# Side-chain swaps in a minibinder against FliL

An aspartate on a strand, with a lysine beside it and arginines on a nearby helix, is the most distinctive residue of this site on FliL, a flagellar protein from Gammaproteobacteria. Tyrosines, leucines and methionines provide nonpolar surface around these charges.

Target sequence: MKKALIYFVFLVLSQNLWAQEQSKTPMKASYAYFGFDPDIVTNYVTPTTEELGYVRVTMELMIMDKKYLDVVTHHEPLILDKIVAAFGRENAETIKSLTGREEIRLKILNQLRDTLKKETGQDIVKDVLFTKYLYH

Starting sequence of the 85-residue minibinder: SRERIEEYVAAMVEQVEGLMLIAEGADEEEKEKLKERGLEQLKMIASLVASIGGLPEELREKVLKAAREVDEEYAKPLEEFLKSQ

Predicted starting complex, target first:
């Protein structure tokens, strides 16, 4: 009887199909980029009353599809408020470190994805890029 | 444009570097999540490099260094890909 071979072939084929399905999302999406002009500038102050400083960020949003660019433009004031708030919650040490910069970026990404999902019902932002990051 | 894509790659490499520094201080569960995110970023970098046909040597080496910190098994085929560009 060839039943055991048939089950083995079916299991192997099922695993390959399942793995392939898992890897397809969203492999060929044509991303668009939304840039802020002018650059985002905000001040920071630590709770210990350290130096008043500022950070200037050239930021790009990687958008899932160019069809969402108008929606992102419409919500730009809300998006900026979230970004400025994210920097405003951080101390100088965090803003000045590579680790802290990356933590802030991930917080911004998660907050923007959440906010726009609530406003539009869509997953719009794929990633946030800091292409320039200056502080004093 | 090529110059703009190179700017995106440079930003993404710095993001991977930051992720790996965070991972050094994380528990094993968080470290694995951060490495998965770093790997995702490296795959996007590879896609961007394919679109412009290569990187300046300095940027290429920075990408490969970051890739080895994230996943040595992925860093090998990534190195071969980047050299072929």
């Amino acid at each position: 009887m060839k039943k055991a071979l048939i089950y083995f072939v079916f299991l192997v084929l099922s695993q390959n199909l399942w793995a392939q399905e898992q890897s397809k999302t969203p492999m060929k999406a044509s991303y668009a980029y939304f840039g802020f002009d002018p650059d985002i500038v905000t001040n920071y102050v630590t709770p210990t009353t350290e130096e008043l400083g500022y950070v200037r960020v050239t930021m790009e949003l990687m958008i899932m599809d160019k069809k969402y660019l108008d929606v992102v433009t419409h919500h730009e004031p809300l998006i900026l408020d979230k970004i400025v708030a994210a920097f405003g919650r951080e101390n100088a040490e965090t803003i000045k470190s590579l680790t802290g910069r990356e933590e802030i970026r991930l917080k911004i990404l998660n907050q923007l994805r959440d906010t726009l999902k609530k406003e539009t019902g869509q997953d719009i932002v794929k990633d946030v890029l800091f292409t320039k990051y200056l502080y004093h | 444009s090529r110059e703009r894509i190179e700017e995106y790659v440079a930003a993404m490499v710095e993001q991977v570097e930051g992720l790996m520094l965070i991972a050094e201080g994380a528990d094993e569960e968080e470290k694995e999540k951060l490495k998965e995110r770093g790997l995702e970023q490296l795959k996007m970098i590879a896609s961007l490099v394919a679109s412009i046909g290569g990187l300046p040597e300095e940027l290429r080496e920075k990408v490969l260094k970051a890739a080895r910190e994230v996943d040595e098994e992925y860093a090998k085929p990534l190195e071969e890909f980047l050299k072929s560009q």

In the starting model, binder helix 1 supplied much of the interface, from Y8 against the target's strands to L19, L21 and I22 against its helical region. R37, on binder helix 2, formed a salt bridge with that aspartate, target D127.

Each candidate carried one swap and was compared with the parent sequence, meaning the best design up to that point. All structures and effects came from computation, and none was measured in an experiment.

## Candidate 1: K43D

Binder K43, on helix 2, had no stable contact with the target. Reversing its charge with aspartate was predicted to be advantageous, and the swap was carried forward. D43 found no stable partner either, but the binder shifted: its L19 reached target L106, and its R37 lost both the salt bridge to target D127 and a close approach to the like-charged target R105. Any benefit was probably indirect.

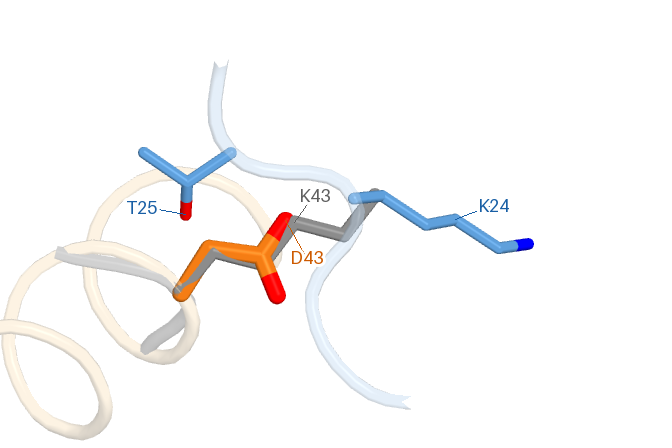
K43D near target K24 and T25, with the old binder laid onto the new pose, the old side chain in gray, the new one in orange and target residues in blue. Here and below, any dashes link polar atoms that lie close in one sampled model; the discussion ignores those that don't recur across predictions.

## Candidate 2: A11T

Threonine replaced A11, which rested on target T131 from binder helix 1. This swap was predicted to be advantageous and entered the parent sequence. T11 only grazed target L129, F130 and T131, while binder I5 gained contact with target Y33 and binder R37 returned to target D127 and R105. A somewhat larger side chain may have seated the helix better against the strands.

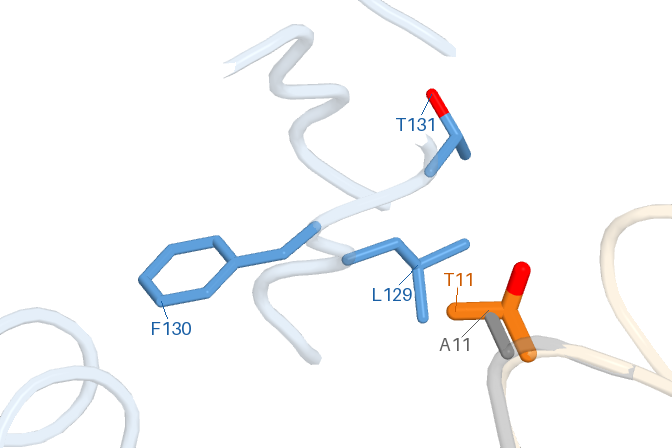
A11T beside target L129, F130 and T131.

## Candidate 3: A46I

On binder helix 2, A46 brushed target P26. Isoleucine here was predicted to be damaging, so alanine stayed. I46 made no lasting target contact, and binder I5 came away from target Y33. The added bulk apparently found nothing to pack against, though the contacts did not explain the distant loss.

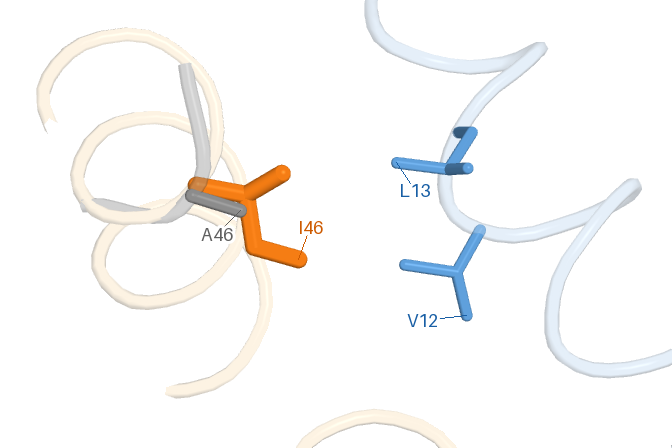
A46I with target V12 and L13, the old binder superimposed on the new pose.

## Candidate 4: M44S

M44, also on binder helix 2, lay against target K126 and D127. Shortening it to serine was predicted to be damaging, and the swap was dropped. S44 made only glancing contact with target Y31 and K126. A small polar group probably could not fill the space that methionine had occupied.

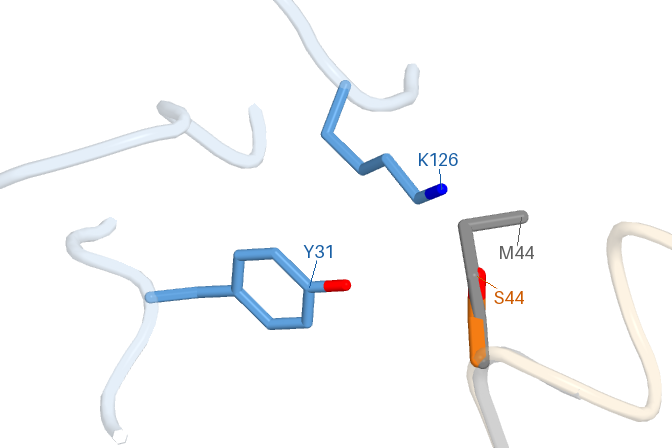
M44S with target Y31 and K126, the old binder laid onto the new pose.

## Candidate 5: S47V

Valine replaced S47, a residue of binder helix 2 that packed against target A29 and shared a backbone-to-backbone hydrogen bond with it. The effect was predicted to be severely damaging, and serine was retained. V47 lost the hydrogen bond and hardly reached target A29, while the binder moved and its Q41 bonded to target R105. A branched side chain may have prevented the close approach that the two backbones needed.

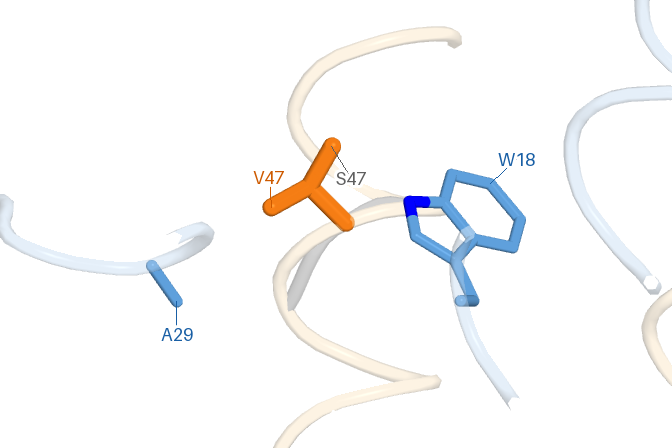
S47V with target W18 and A29, the old binder overlaid on the new pose.

## Candidate 6: T11G

Binder T11, in light contact with target L129, F130 and T131, was swapped for glycine. This was predicted to be strongly damaging, leaving the parent sequence unchanged. The complex could not be modelled with confidence, so no new contacts could be assigned. Glycine offers no side chain for packing and tends to destabilize helices, and either property could have contributed.

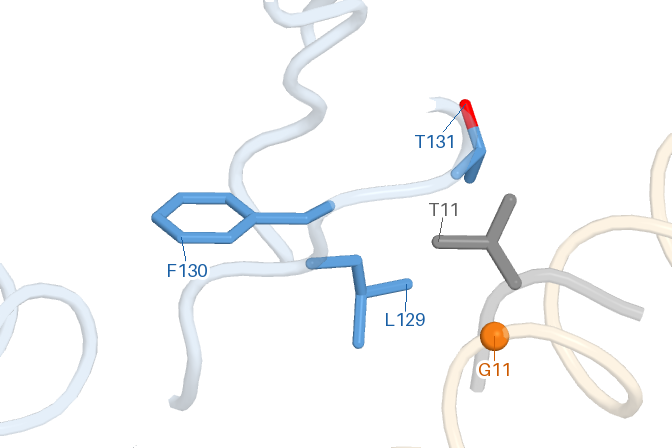
T11G with target L129, F130 and T131.

## Candidate 7: M44Y

Tyrosine took the place of binder M44, which packed against target K126 and D127. The swap was predicted to be damaging and was not kept. Y44 touched and hydrogen-bonded to target K126, and in the shifted pose binder Y8 bonded to target E60. However, binder I5 left target Y33, and binder R37 lost its salt bridge to target D127. Accommodating the rigid ring seemed to cost more than the new bonds returned.

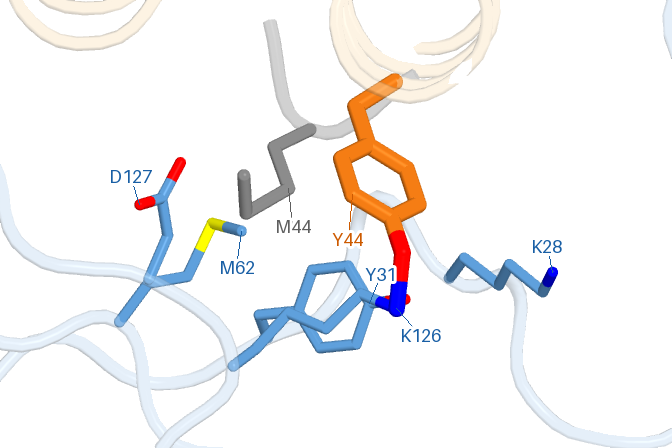
M44Y among target K28, Y31, M62, K126 and D127.

## Candidate 8: T11V

Binder T11, which skimmed target L129, F130 and T131, was changed to valine, exchanging a hydroxyl for a methyl group. Predicted to be advantageous, this candidate became the parent sequence. V11 packed against target T131, and binder Q15 gained a hydrogen bond to target D127, although binder R37 also drew near the like-charged target R113. Valine and threonine are similar in shape, so the gain suggested a preference for a fully nonpolar side chain against this strand.

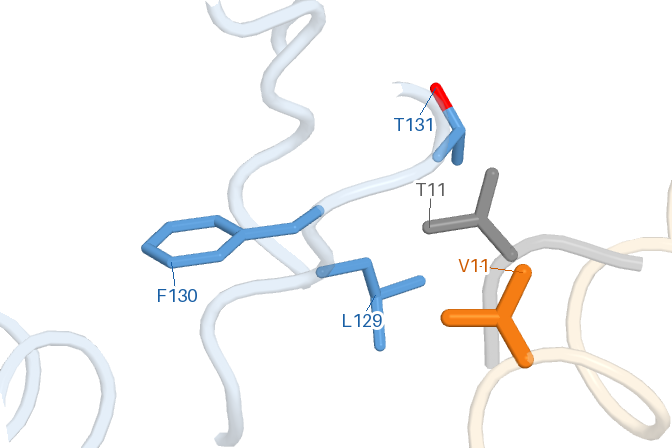
T11V beside target L129, F130 and T131.

## Candidate 9: M44E

In the updated parent sequence, binder M44 sat against target M62 and K126. Glutamate at this position was predicted to be highly damaging, and methionine stayed. E44 formed a salt bridge with target K126 but also pressed against the negative target D127. The pose changed, and binder Q15 lost its bond to that aspartate. Charge repulsion and lost nonpolar packing probably outweighed the salt bridge.

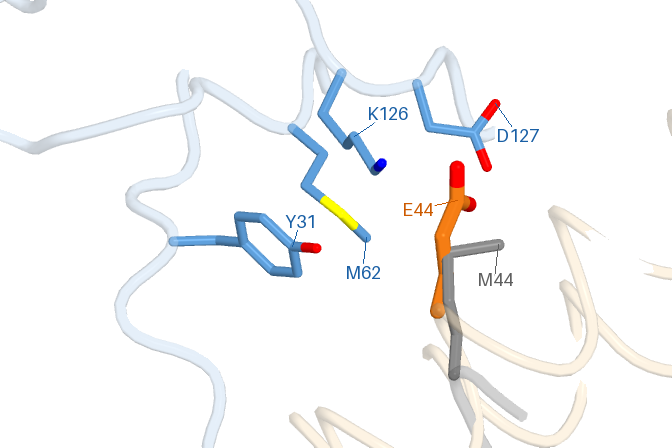
M44E among target Y31, M62, K126 and D127.

## Candidate 10: Q15N

From binder helix 1, Q15 lay along target R105 and hydrogen-bonded to target D127. Asparagine, one methylene shorter, was predicted to be severely damaging and was not adopted. N15 still packed against target R105 and now bonded to it, but the link to target D127 was gone. The amide apparently needed glutamine's length to reach the aspartate.

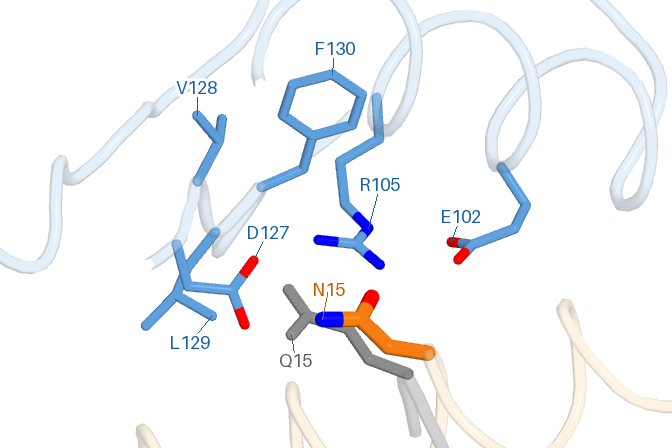
Q15N with target E102, R105 and D127 through F130.

## Candidate 11: Q15E

Glutamate replaced binder Q15, keeping the length of the side chain that contacted target R105 and D127. The swap was predicted to be strongly damaging, so glutamine remained. No reliable pose emerged, leaving the cause uncertain. A plausible reading is that a charged carboxylate could not donate the hydrogen bond to target D127 and repelled it instead.

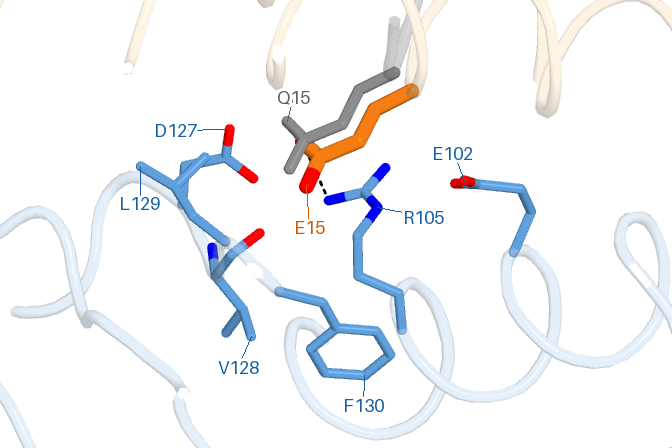
Q15E with target E102, R105 and D127 through F130.

## Candidate 12: M44Y

Tyrosine was tried again at binder position 44, now in the parent sequence containing V11, where methionine touched target M62 and K126. Here it was predicted to be severely damaging and was discarded. Y44 packed against target Y31 and M62 and hydrogen-bonded to target Y33. The binder shifted, and its Y8 bonded to target E60, but its Q15 parted from target D127 and its L48 from target Y31. The penalty may have been larger than in candidate 7 because this parent sequence had the Q15 bond to lose.

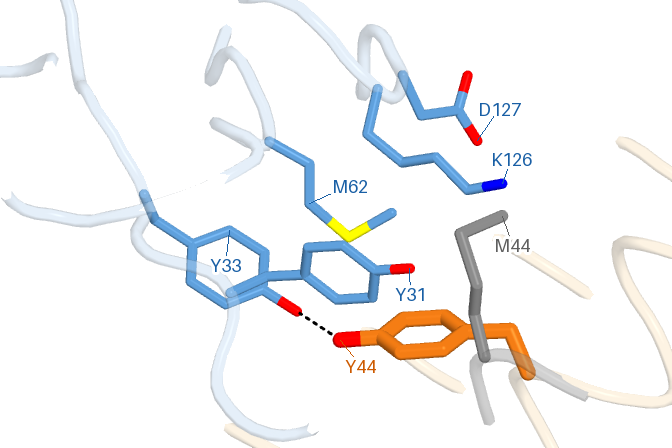
M44Y among target Y31, Y33, M62, K126 and D127.

## Candidate 13: R4A

R4, early in binder helix 1, had formed a salt bridge with target E60 in the starting model but now only grazed it. Trimming it to alanine was predicted to be very damaging, and arginine was kept. A4 had no stable target contact. Binder Q41 lost a hydrogen bond to target D127, while binder E40 gained salt bridges to target R113 and K126. Longer-range attraction to target E60 may have mattered, but the contacts did not explain so large an effect.

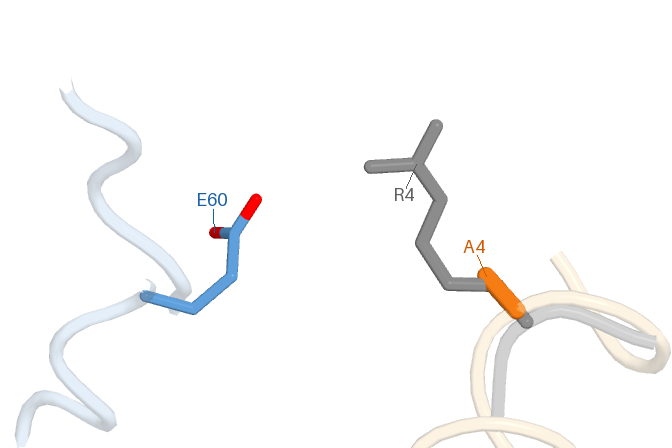
R4A near target E60.

## Candidate 14: L19F

On binder helix 1, L19 nestled against target E102 and L106. Phenylalanine was predicted to be strongly damaging here, so the parent sequence stood. F19 kept those neighbours and added target R105, and binder V11 reached target L129. Meanwhile, binder M12 lost target L129 and binder L48 lost target Y31. The larger ring may have disturbed packing further along the interface.

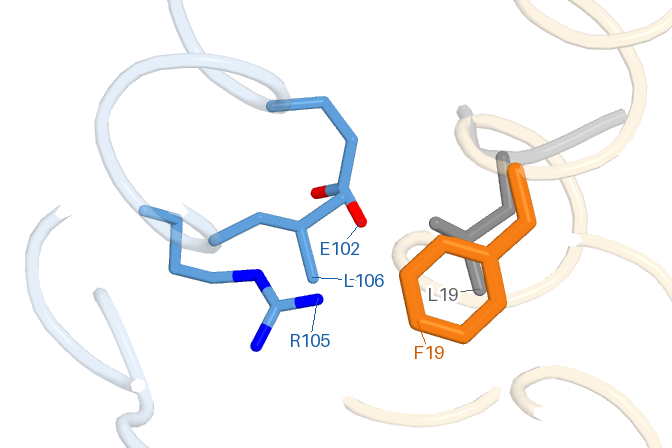
L19F against target E102, R105 and L106.

## Candidate 15: D43F

Binder D43, which lightly touched target F8, was swapped for phenylalanine. The change was predicted to be damaging and was set aside. F43 packed against target V9 and F10, and binder F81 met target L17 in an altered pose. As lysine had also ranked below aspartate, a small or acidic residue may have suited this position, although direct contacts did not show why.

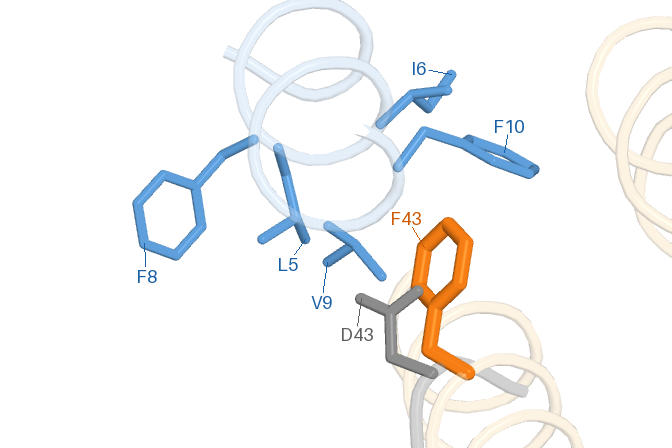
D43F near target L5, I6, F8, V9 and F10.

## Candidate 16: M44L

Leucine replaced binder M44 at its contact with target M62 and K126. This was predicted to be damaging, and methionine was again retained. L44 touched target Y31, M62, K126 and D127, yet binder Q15 lost its hydrogen bond to the aspartate. Together with the serine, tyrosine and glutamate results, this suggested that the position suited a long, flexible, unbranched and nonpolar side chain.

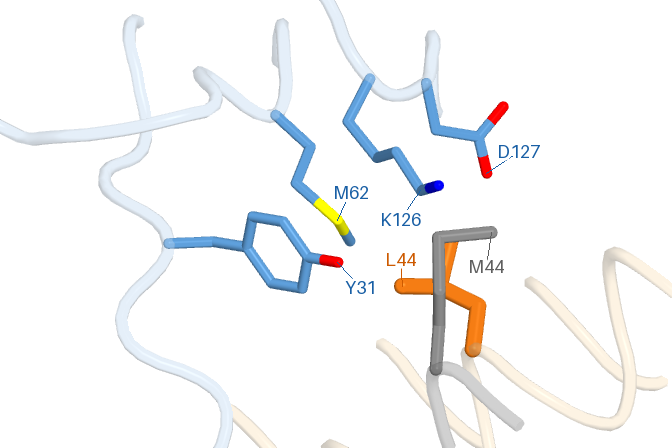
M44L among target Y31, M62, K126 and D127.

## Candidate 17: S47A

In this parent sequence, binder S47 hydrogen-bonded to the backbone of target M27 and rested on target A29. Removing its hydroxyl with a swap to alanine was predicted to be damaging, so serine stayed. A47 held no persistent target contact, and the binder moved. The hydroxyl probably helped tether helix 2 to this target loop, a role that small size alone could not fill.

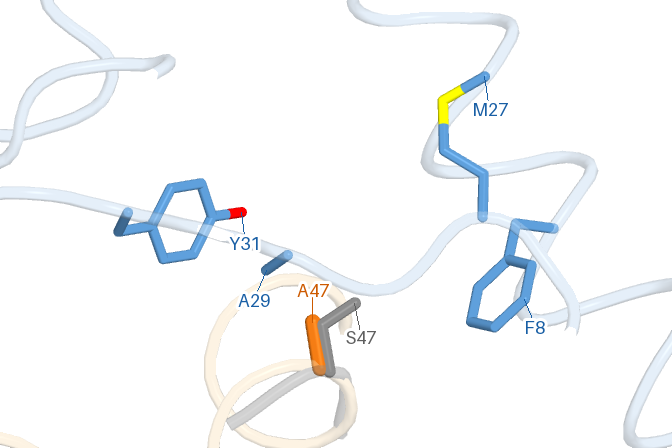
S47A with target F8, M27, A29 and Y31.

## Candidate 18: K35R

K35, on binder helix 2, had no stable partner on the target. Arginine was predicted to be tolerated, with an essentially neutral effect, and the parent sequence kept lysine. R35 made no lasting contact either. Exchanging one positive side chain for another presumably changed little at the interface.

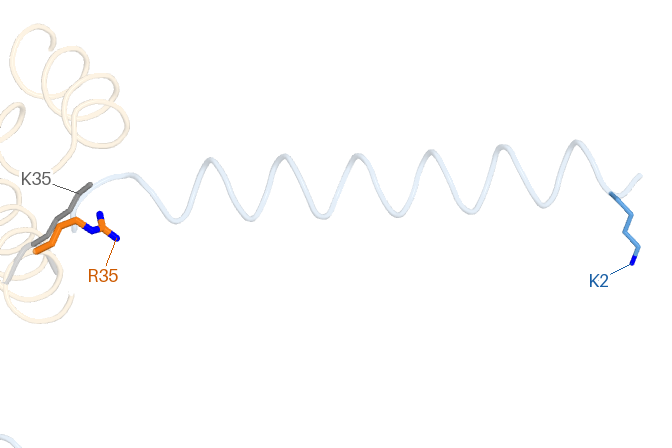
K35R with target K2.

## Candidate 19: S47P

Proline replaced binder S47, which bonded to the backbone of target M27 and lay against target A29. The swap was predicted to be highly damaging and was not carried forward. P47 had no stable target contact. Binder V11 gained target L129, but binder M12 lost it, and binder Q15 lost its bond to target D127. Proline lacks both the hydroxyl and a backbone NH, so it probably released the target loop and may also have distorted helix 2.

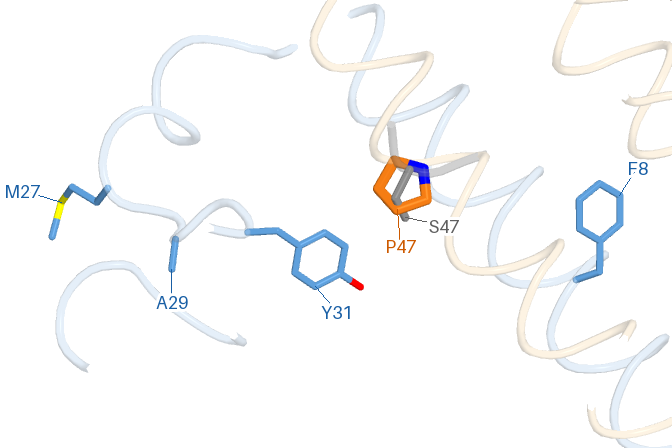
S47P with target F8, M27, A29 and Y31.

## The final design

Candidate 8 was the best of the series. It differed from the start by K43D and A11V, the latter reached by way of threonine. It ranked far above the starting design, and its interface was predicted with confidence.

Final sequence: SRERIEEYVAVMVEQVEGLMLIAEGADEEEKEKLKERGLEQLDMIASLVASIGGLPEELREKVLKAAREVDEEYAKPLEEFLKSQ

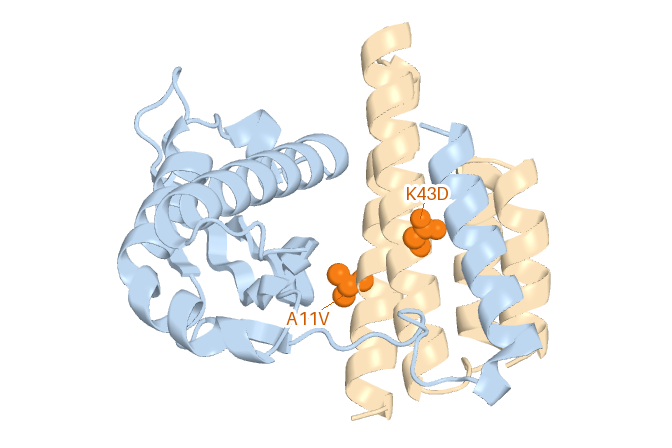
The whole final complex, with the target in pale blue, the binder in pale orange and the changed binder side chains, V11 and D43, as orange spheres.

## What FliL wants from a binder

On binder helix 1, the predictions favored a compact, nonpolar valine at position 11 against target T131, a glutamine at 15 with the reach to donate a hydrogen bond to target D127, and leucine over phenylalanine at 19. Arginine was preferred to alanine at 4 despite its light contact. Binder I5, Y8 and M12 covered the target's strands, and binder L21 and I22 met its helical region, but these positions were not varied.

On binder helix 2, the predictions favored a flexible methionine at 44 against target M62 and K126, and a small, hydrogen-bonding serine at 47 beside the target loop containing M27 and A29. Aspartate was preferred at 43 and alanine at 46, while 35 accepted lysine or arginine.

The predictions argued against glycine at binder position 11, a shorter side chain at 15, valine or proline at 47, negative charge near target D127 from 15 or 44, and the aromatic rings tried at 19, 43 and 44. Several damaging swaps made new contacts while established ones disappeared elsewhere, so a local gain was a poor guide to the predicted fit of the whole interface.